The target is immunity protein 35 of a polymorphic toxin system from Spongiactinospora.

Target sequence: MSARHVEGTEATMITDAEIHLEKLATELELRGFAVRLRVKEGWSPSLSVTNPKAPVLAEHILVMADAEGQVAFYFPWPMRIAPVTELITAADSVERVLAETGRPPRAVPAAH

Starting nanobody, numbered sequentially along the chain: EVQLVESGGGLVQAGGSLRLSCVASGITISDRLLAWYRQPPGNERDWVATIVGDLTFYADSVKGRFTVSRDNAKNTLYLQMNSLEPEDTATYYCWDFTNNIWGQGTLVTVSS

Predicted complex (target, then binder):
């Protein structure tokens, strides 16, 4: 006799995204940024990041899968930051965006 | 097949308001990252606003004047545009991140 246990893929993806954002939050916090991880049941998690030396410089970071299924960090404009497996690259990019007065030009998604 | 159809554009006086709609088919818009872009005459498309879950994000040029929202029952994304300026003249497009699909656009002309 076997018991069948069914868990949704949606729940697994939310857990994975939260873990990745927490790792990025830890790295950014070590670099001196103020961070807040937002987790809401049934919704995608997000990470708020603020530069305490220039508090008007703040952004949100999301975890999204691209068309090829690669999971990466994104600014919500949206702009791909780095794969979730490249934490240092991601943190370097976030630091650059939040350390400067002006933001880099936003990329426009390619037409389908 | 995924389709996005924008409507609600037209001619409006500076200081006026318009509400744009983007009706989706082939997808359910809840929990998706959806965005509004605009293309001024003779210029590149430019990001306007993003909605993902219950989170909204805006370009600096439209913050406080534009509000993005959705009605899941009608599978429709909205852009409420207030205090319109001639510089808001553009073709407005909605965009679906997951499938990289654009609508055909709706023209907004703001006269002085």
């Amino acid at each position: 006799m076997s018991a069948r246990h069914v868990e949704g893929t949606e729940a697994t993806m939310i857990t994975d995204a939260e873990i990745h954002l927490e790792k990025l939050a830890t790295e950014l916090e070590l670099r001196g940024f103020a961070v807040r991880l937002r987790v809401k049941e049934g919704w995608s998690p997000s990470l708020s990041v603020t530069n305490p030396k220039a508090p008007v410089l703040a952004e949100h970071i999301l975890v999204m899968a691209d068309a090829e299924g690669q999971v990466a960090f994104y600014f919500p404009w949206p702009m791909r930051i780095a794969p979730v497996t490249e934490l240092i690259t991601a943190a370097d990019s976030v630091e650059r965006v939040l350390a400067e007065t002006g933001r880099p030009p936003r990329a426009v998604p390619a037409a389908h | 097949e995924v389709q996005l159809v924008e409507s609600g554009g037209g001619l409006v006086q500076a200081g006026g308001s318009l509400r744009l709609s983007c009706v989706a088919s082939g997808i359910t818009i809840s929990d998706r990252l959806l965005a509004w872009y605009r293309q001024p005459p003779g210029n590149e498309r430019d990001w306007v606003a993003t909605i993902v879950g219950d989170l909204t994000f805006y370009a600096d040029s439209v913050k406080g004047r534009f509000t993005v929202s959705r009605d899941n029952a009608k599978n429709t994304l909205y852009l409420q545009m207030n205090s319109l300026e001639p510089e808001d003249t553009a073709t407005y497009y909605c965009w679906d991140f997951t499938n990289n699909i654009w609508g055909q656009g709706t023209l907004v002309t703001v006269s002085s």

All structures and outcomes here were predicted by computer, and none was tested experimentally.

## Trial 1: Three aromatics

The binder mutations Gly53→Trp and Phe57→Trp in CDR2, with Ile101→Tyr in CDR3, scored below the starting design, which remained the reference. Only Phe57 had made steady contacts, resting against the target's His60 and Pro76. Tryptophan may have been too bulky there, but the variant had no reliable pose in which to check.

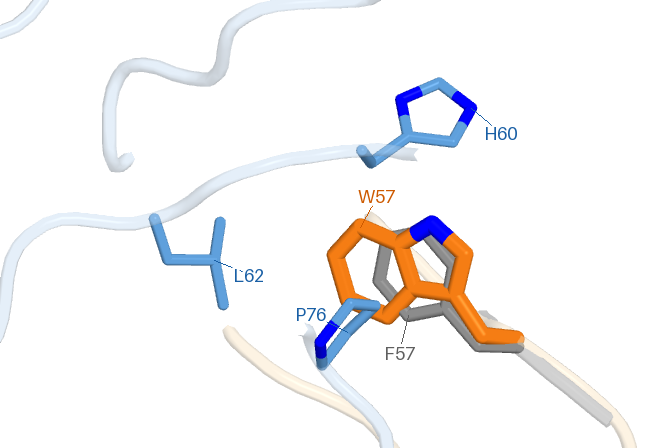
Phe57→Trp near target His60, Leu62 and Pro76, with the old side chain gray, the new one orange and target residues blue. Here and below, any dashes link polar atoms that lie close in one sampled model; the text goes by what most predictions agree on, which may be fewer bonds.

## Trial 2: Positions 50 and 101

Thr50→Leu with Ile101→Val underperformed badly in silico and could not be placed confidently. In CDR2, Thr50 had hydrogen-bonded to the backbone of target Pro76, which a leucine side chain cannot do. Since Ile101 had no steady contact, the lost hydroxyl was the likelier cause.

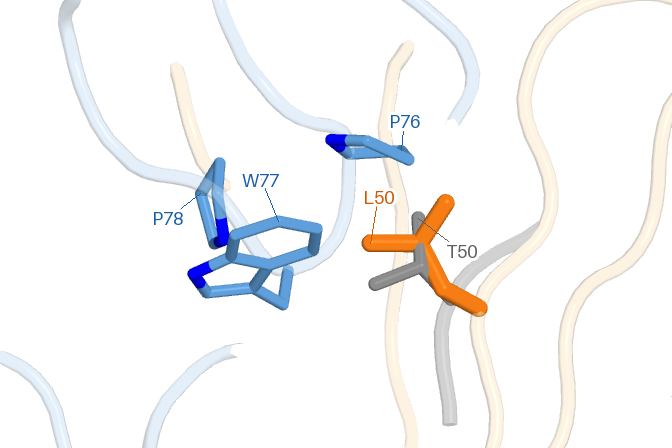
Thr50→Leu beside target Pro76, Trp77 and Pro78.

## Trial 3: Positions 52 and 54

Predicted affinity rose with Val52→Phe and Asp54→Asn, and this CDR2 variant became the reference. Valine had only grazed target Leu62, whereas phenylalanine lay against Ser44, Leu62 and Met64. Asn54 kept the contact with target Trp43 but gave up a salt bridge to Arg38, and binder Leu55 also came to touch Trp43. Fuller coverage of the hydrophobic strand probably outweighed the lost ion pair.

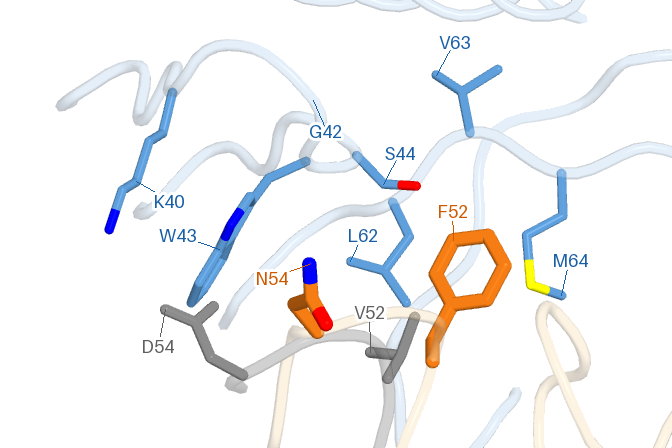
Val52→Phe and Asp54→Asn near target Trp43, Ser44, Leu62 and Met64.

## Trial 4: Positions 33 and 54

Leu33→Ala and Asn54→Ile sent computed binding sharply down. Leu33, in CDR1, had covered target Met64 and Pro78, while alanine scarcely reached Met64. Ile54 still met target Trp43. Elsewhere, binder Phe97 gained contact with Pro78, and framework Trp47 lost Pro76. Both a hydrophobic gap at 33 and the loss of polarity at 54 may have contributed.

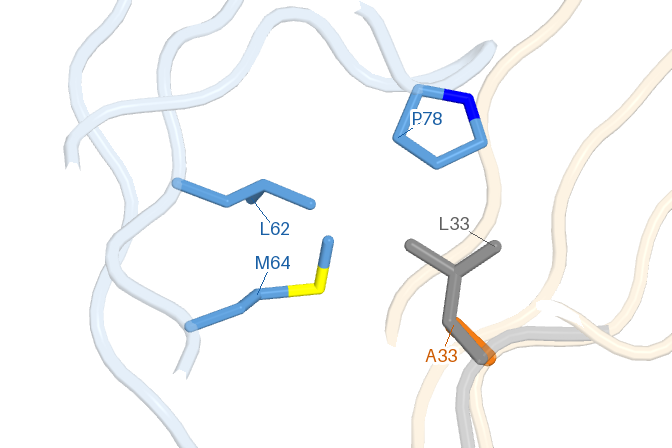
Leu33→Ala facing target Leu62, Met64 and Pro78.

## Trial 5: Positions 98 and 100

Thr98→Asp and Asn100→Gly, both in CDR3, left predicted affinity about level, so the reference stood. Thr98 had merely brushed target Ala67, and aspartate found no steady partner. Gly100 lost asparagine's hydrogen bond to the backbone of target Ala110 and its packing against His112, while binder Phe97 picked up Pro78. These contacts with the target's C-terminal tail appeared dispensable.

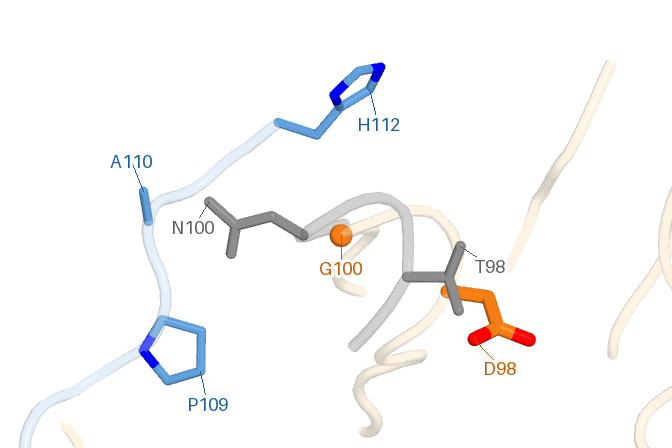
Asn100→Gly and Thr98→Asp, with target Pro109, Ala110 and His112.

## Trial 6: One mutation in each CDR

The combination of Leu33→Ile, Thr50→Asp and Thr98→Asn scored far below the reference, with no dependable pose. Aspartate would put a charge where Thr50 had nestled against target Pro76 and bonded to its backbone. Isoleucine, which branches nearer the main chain than leucine, might also fit poorly over target Met64 and Pro78. Position 98 had little contact to lose.

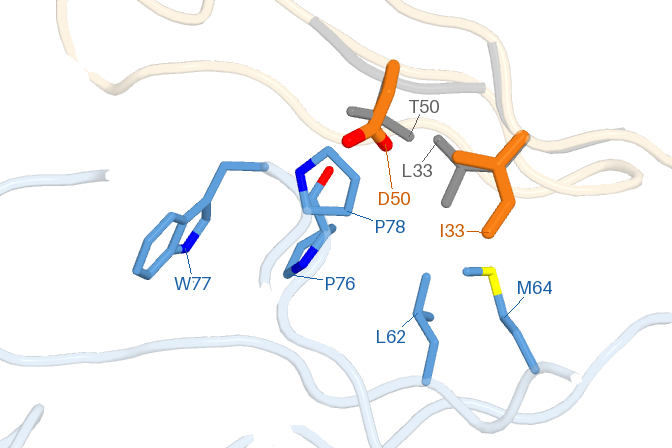
Leu33→Ile and Thr50→Asp, overlaid on the reference pose, near target Met64, Pro76 and Pro78.

## Trial 7: Two hydroxyls in CDR3

Computed binding went down with Phe97→Tyr and Asn100→Ser. Phe97 had sat against target Met64 and Tyr74; tyrosine kept Met64 but traded Tyr74 for Pro78. Ser100 lost the hydrogen bond to target Ala110 and only skimmed the tail. Because glycine at 100 had been tolerated, suspicion fell mainly on the tyrosine.

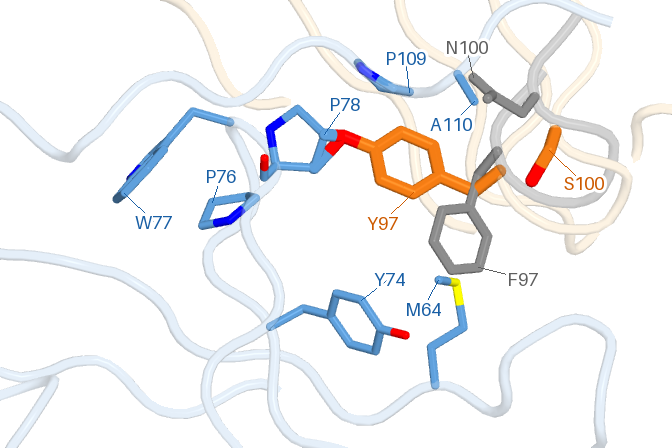
Phe97→Tyr and Asn100→Ser with target Met64, Tyr74, Pro78 and Ala110.

## Trial 8: Two phenylalanines

Phe57→Trp together with Phe97→Leu was expected to hurt severely, and the pose became uncertain. Phe57 had covered target His60, Leu62 and Pro76, and Phe97 had covered Met64 and Tyr74. Enlarging one ring and removing the other plausibly spoiled the fit, although their effects could not be separated.

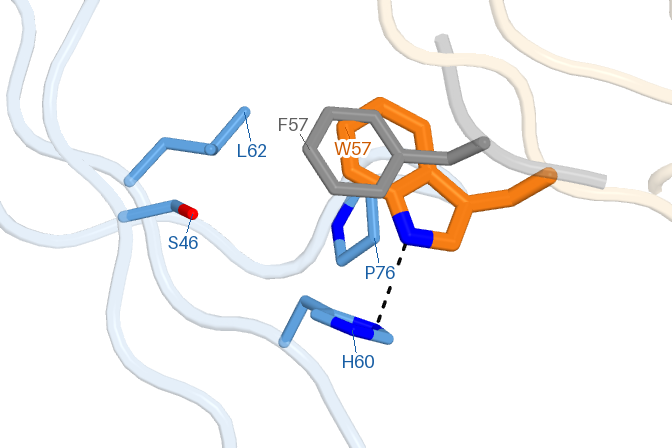
Phe57→Trp near target Ser46, His60, Leu62 and Pro76.

## Trial 9: Aliphatic side chains in CDR2

With Phe52→Met and Asn54→Leu, predicted affinity fell steeply. Methionine retained target Leu62 and Met64 but not Ser44, and leucine still touched Trp43. So small a change in contacts did not fully explain the drop. A flexible chain may substitute poorly for a flat ring, and, as in trial 4, a hydrophobic residue at 54 may have been unwelcome.

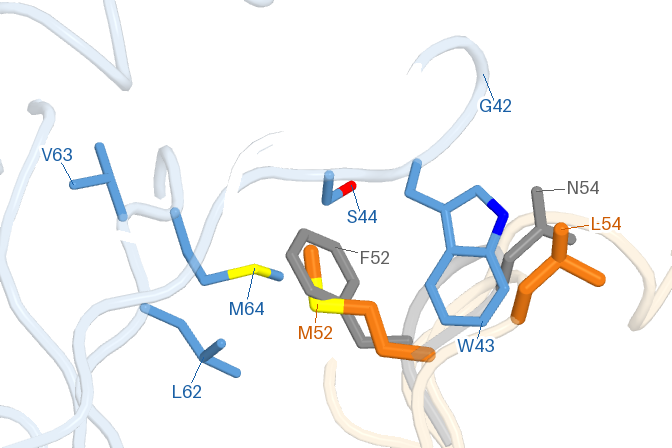
Phe52→Met and Asn54→Leu among target Trp43, Ser44, Leu62 and Met64.

## Trial 10: Acidic side chains in CDR2

Gly53→Asp, Asn54→Asp and Leu55→Glu outperformed the reference in silico and were carried forward. Where glycine had made no steady contact, Asp53 formed a salt bridge with target Arg4, leaned on Trp43 and Ser44, and hydrogen-bonded to the side chain and backbone of Ser44. The restored Asp54 paired with target Arg38 and Lys40 while keeping Trp43. Glu55 exchanged leucine's packing on Trp43 and Ser44 for a salt bridge with Arg38 and a hydrogen bond to Ser46. Charge complementarity with this basic patch probably explained the gain, which belonged to the three mutations jointly.

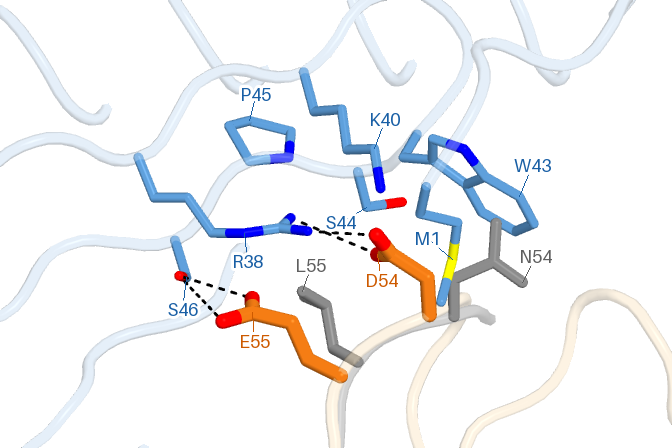
Leu55→Glu and Asn54→Asp facing target Arg38, Lys40, Trp43 and Ser46.

## Trial 11: Two arginines and a tyrosine

Glu55→Arg, Phe57→Tyr and Ile101→Arg scored far below the new reference. Arg55 reached target Trp43 and Ser44, bonding to the latter's backbone, but put a positive charge beside Arg38 in place of a salt bridge. Binder Phe52 lost Leu62, and Asp53 lost Trp43 and its bond to the Ser44 backbone. Tyr57 kept phenylalanine's partners, while Arg101 lost isoleucine's contact with target His112. Repulsion that unsettled CDR2 was the most plausible reading.

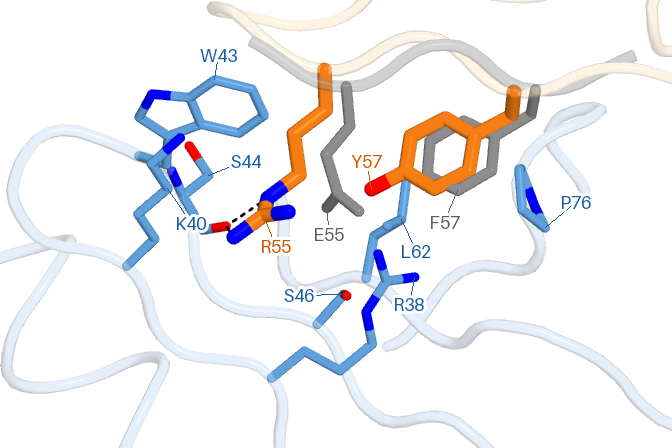
Glu55→Arg and Phe57→Tyr near target Arg38, Ser44, Leu62 and Pro76.

## Trial 12: Positions 54 and 57

A large fall in predicted affinity followed Asp54→Trp and Phe57→Leu, and no trustworthy pose emerged. Tryptophan could not replace the salt bridges to target Arg38 and Lys40, and leucine offered less surface to His60, Leu62 and Pro76. Either loss could have mattered.

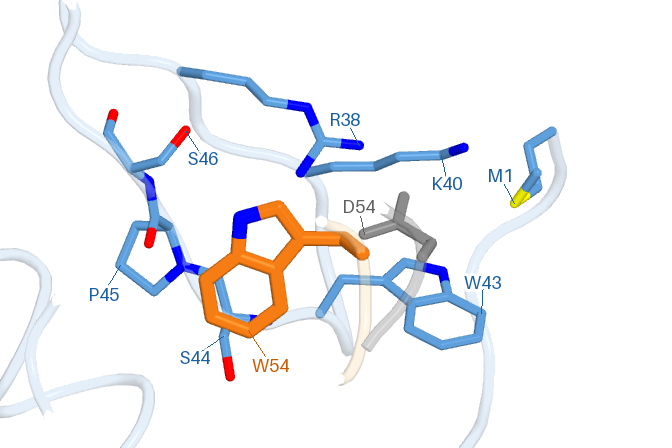
Asp54→Trp, overlaid on the reference pose, beside target Arg38, Lys40 and Trp43.

## Trial 13: Positions 50 and 97

Thr50→Leu paired with Phe97→Tyr underperformed by a wide margin in silico. The pair removed the hydroxyl that bonded to target Pro76 and added one to the ring lying on Met64 and Tyr74. The pose was unresolved, as with Leu50 in trial 2, whereas the Tyr97 variant of trial 7 had kept one. This pointed toward position 50 without isolating it.

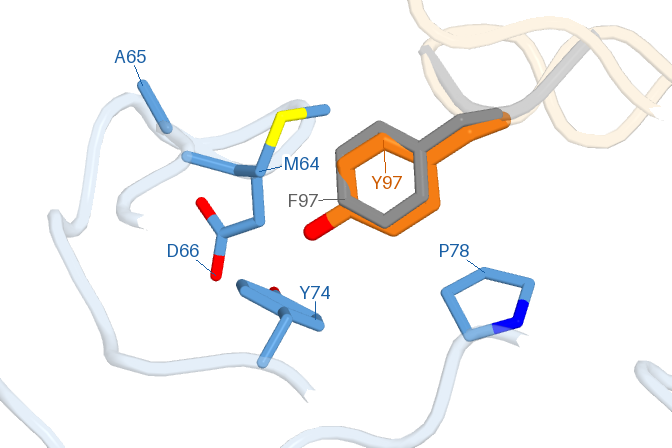
Phe97→Tyr, overlaid on the reference pose, near target Met64, Tyr74 and Pro78.

## Trial 14: Positions 33, 57 and 99

Leu33→Glu, Phe57→Arg and Asn99→Gly were expected to hurt greatly and gave no reliable placement. Leu33 had rested on target Met64 and Pro78, and Phe57 on His60, Leu62 and Pro76. Burying charges against such largely nonpolar surfaces costs hydration, which probably mattered more than losing Asn99's faint contact with target His112.

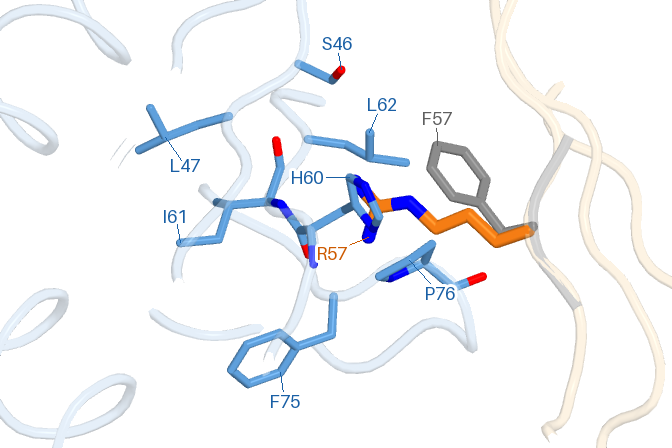
Phe57→Arg, overlaid on the reference pose, near target His60, Leu62 and Pro76.

## Trial 15: Positions 57 and 101

Computed binding dropped heavily with Phe57→Tyr and Ile101→Asn, leaving the pose in doubt. The mutations added a hydroxyl near target His60, Leu62 and Pro76 and removed the hydrophobic side chain touching His112. Tyr57 had kept its contacts in trial 11, so the structures offered no clear explanation.

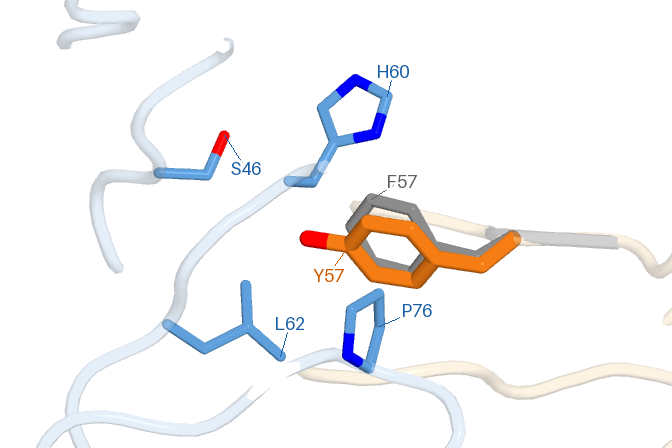
Phe57→Tyr, overlaid on the reference pose, with target Ser46, His60, Leu62 and Pro76.

## Trial 16: Positions 52 and 55

The Phe52→Arg and Glu55→Ser variant scored well below the reference, a large loss accompanied by an uncertain pose. Arginine would bring a charge onto target Leu62 and Met64, and serine could not form glutamate's salt bridge with Arg38. Both changes also made CDR2 less negative beside a basic patch.

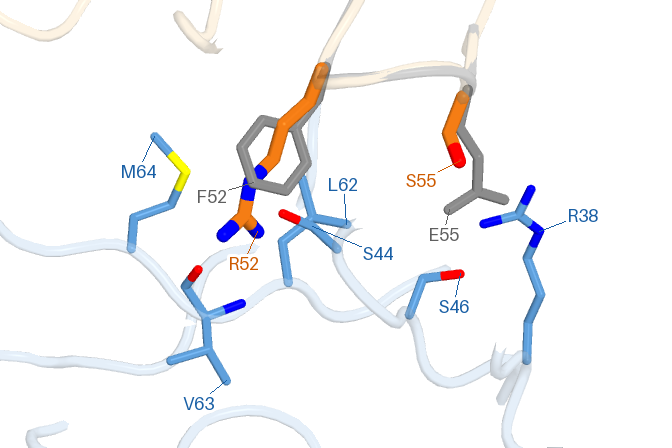
Phe52→Arg and Glu55→Ser, overlaid on the reference pose, near target Arg38, Ser46, Leu62 and Met64.

## Trial 17: Positions 52 and 99

Phe52→Tyr with Asn99→Ser made no appreciable difference to predicted affinity, and the reference was kept. Tyrosine preserved the packing on target Ser44, Leu62 and Met64 and added a hydrogen bond to Ser44, while Ser99 lost a marginal contact with His112. The ring seemed to matter more than the hydroxyl, whose new bond may only have replaced one to water.

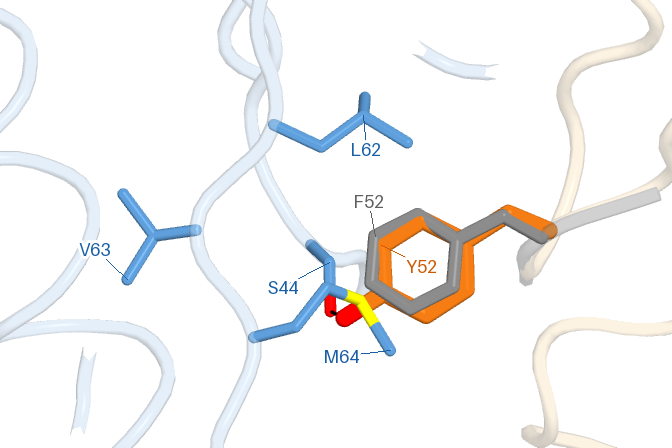
Phe52→Tyr against target Ser44, Leu62 and Met64.

## Trial 18: Positions 31 and 98

Asp31→Asn and Thr98→His raised computed binding, and the variant became the reference. In CDR1, Asp31 had sat close to the like-charged target Glu10; neutral asparagine only lightly touched Arg4, Glu10 and Trp43. Neither residue at 98 made steady contact, and binder Ile101 lost target His112. Relief of repulsion was the likeliest explanation, though the histidine may have contributed.

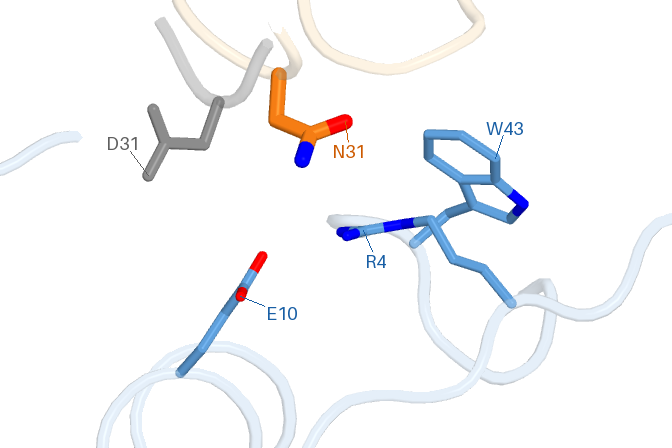
Asp31→Asn near target Arg4, Glu10 and Trp43.

## What the target favors

The design from trial 18 was the best overall, with a confidently modelled interface and predicted binding far above that of the start. It carried Asp31→Asn, Val52→Phe, Gly53→Asp, Leu55→Glu and Thr98→His, with position 54 back at aspartate.

Final sequence: EVQLVESGGGLVQAGGSLRLSCVASGITISNRLLAWYRQPPGNERDWVATIFDDETFYADSVKGRFTVSRDNAKNTLYLQMNSLEPEDTATYYCWDFHNNIWGQGTLVTVSS

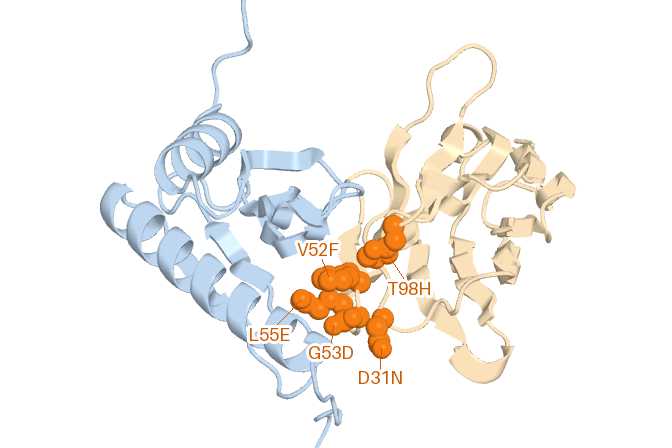
The final complex, with the target pale blue, the binder pale orange and side chains that differ from the start as orange spheres.

The predictions favored a hydrophobic core flanked by an acidic CDR2. In the core, binder Leu33, Phe52, Phe57 and Phe97 covered the target's Leu62, Met64 and neighboring His60, Tyr74, Pro76 and Pro78. Binder Trp47 and Trp95 lay along the Pro76–Pro78 loop, and Thr50 hydrogen-bonded to its backbone. Position 52 suited an aromatic ring, phenylalanine or tyrosine. Every variant that replaced residue 33, 50, 57 or 97 scored lower, though always alongside other mutations.

On the flank, the predictions favored Asp53 against target Trp43 and Ser44, Asp54 against Arg38 and Lys40, and Glu55 against Arg38 and Ser46. Acidity had a boundary, since a neutral residue appeared preferable at 31, near target Glu10. Binder positions 98 to 100 were more forgiving, and the target's tail contributed no firm contact to the final interface.

The predictions argued against shrinking or charging the core side chains, removing the hydroxyl at 50, placing hydrophobic residues at 54, and bringing a positive charge up to the target's Arg38.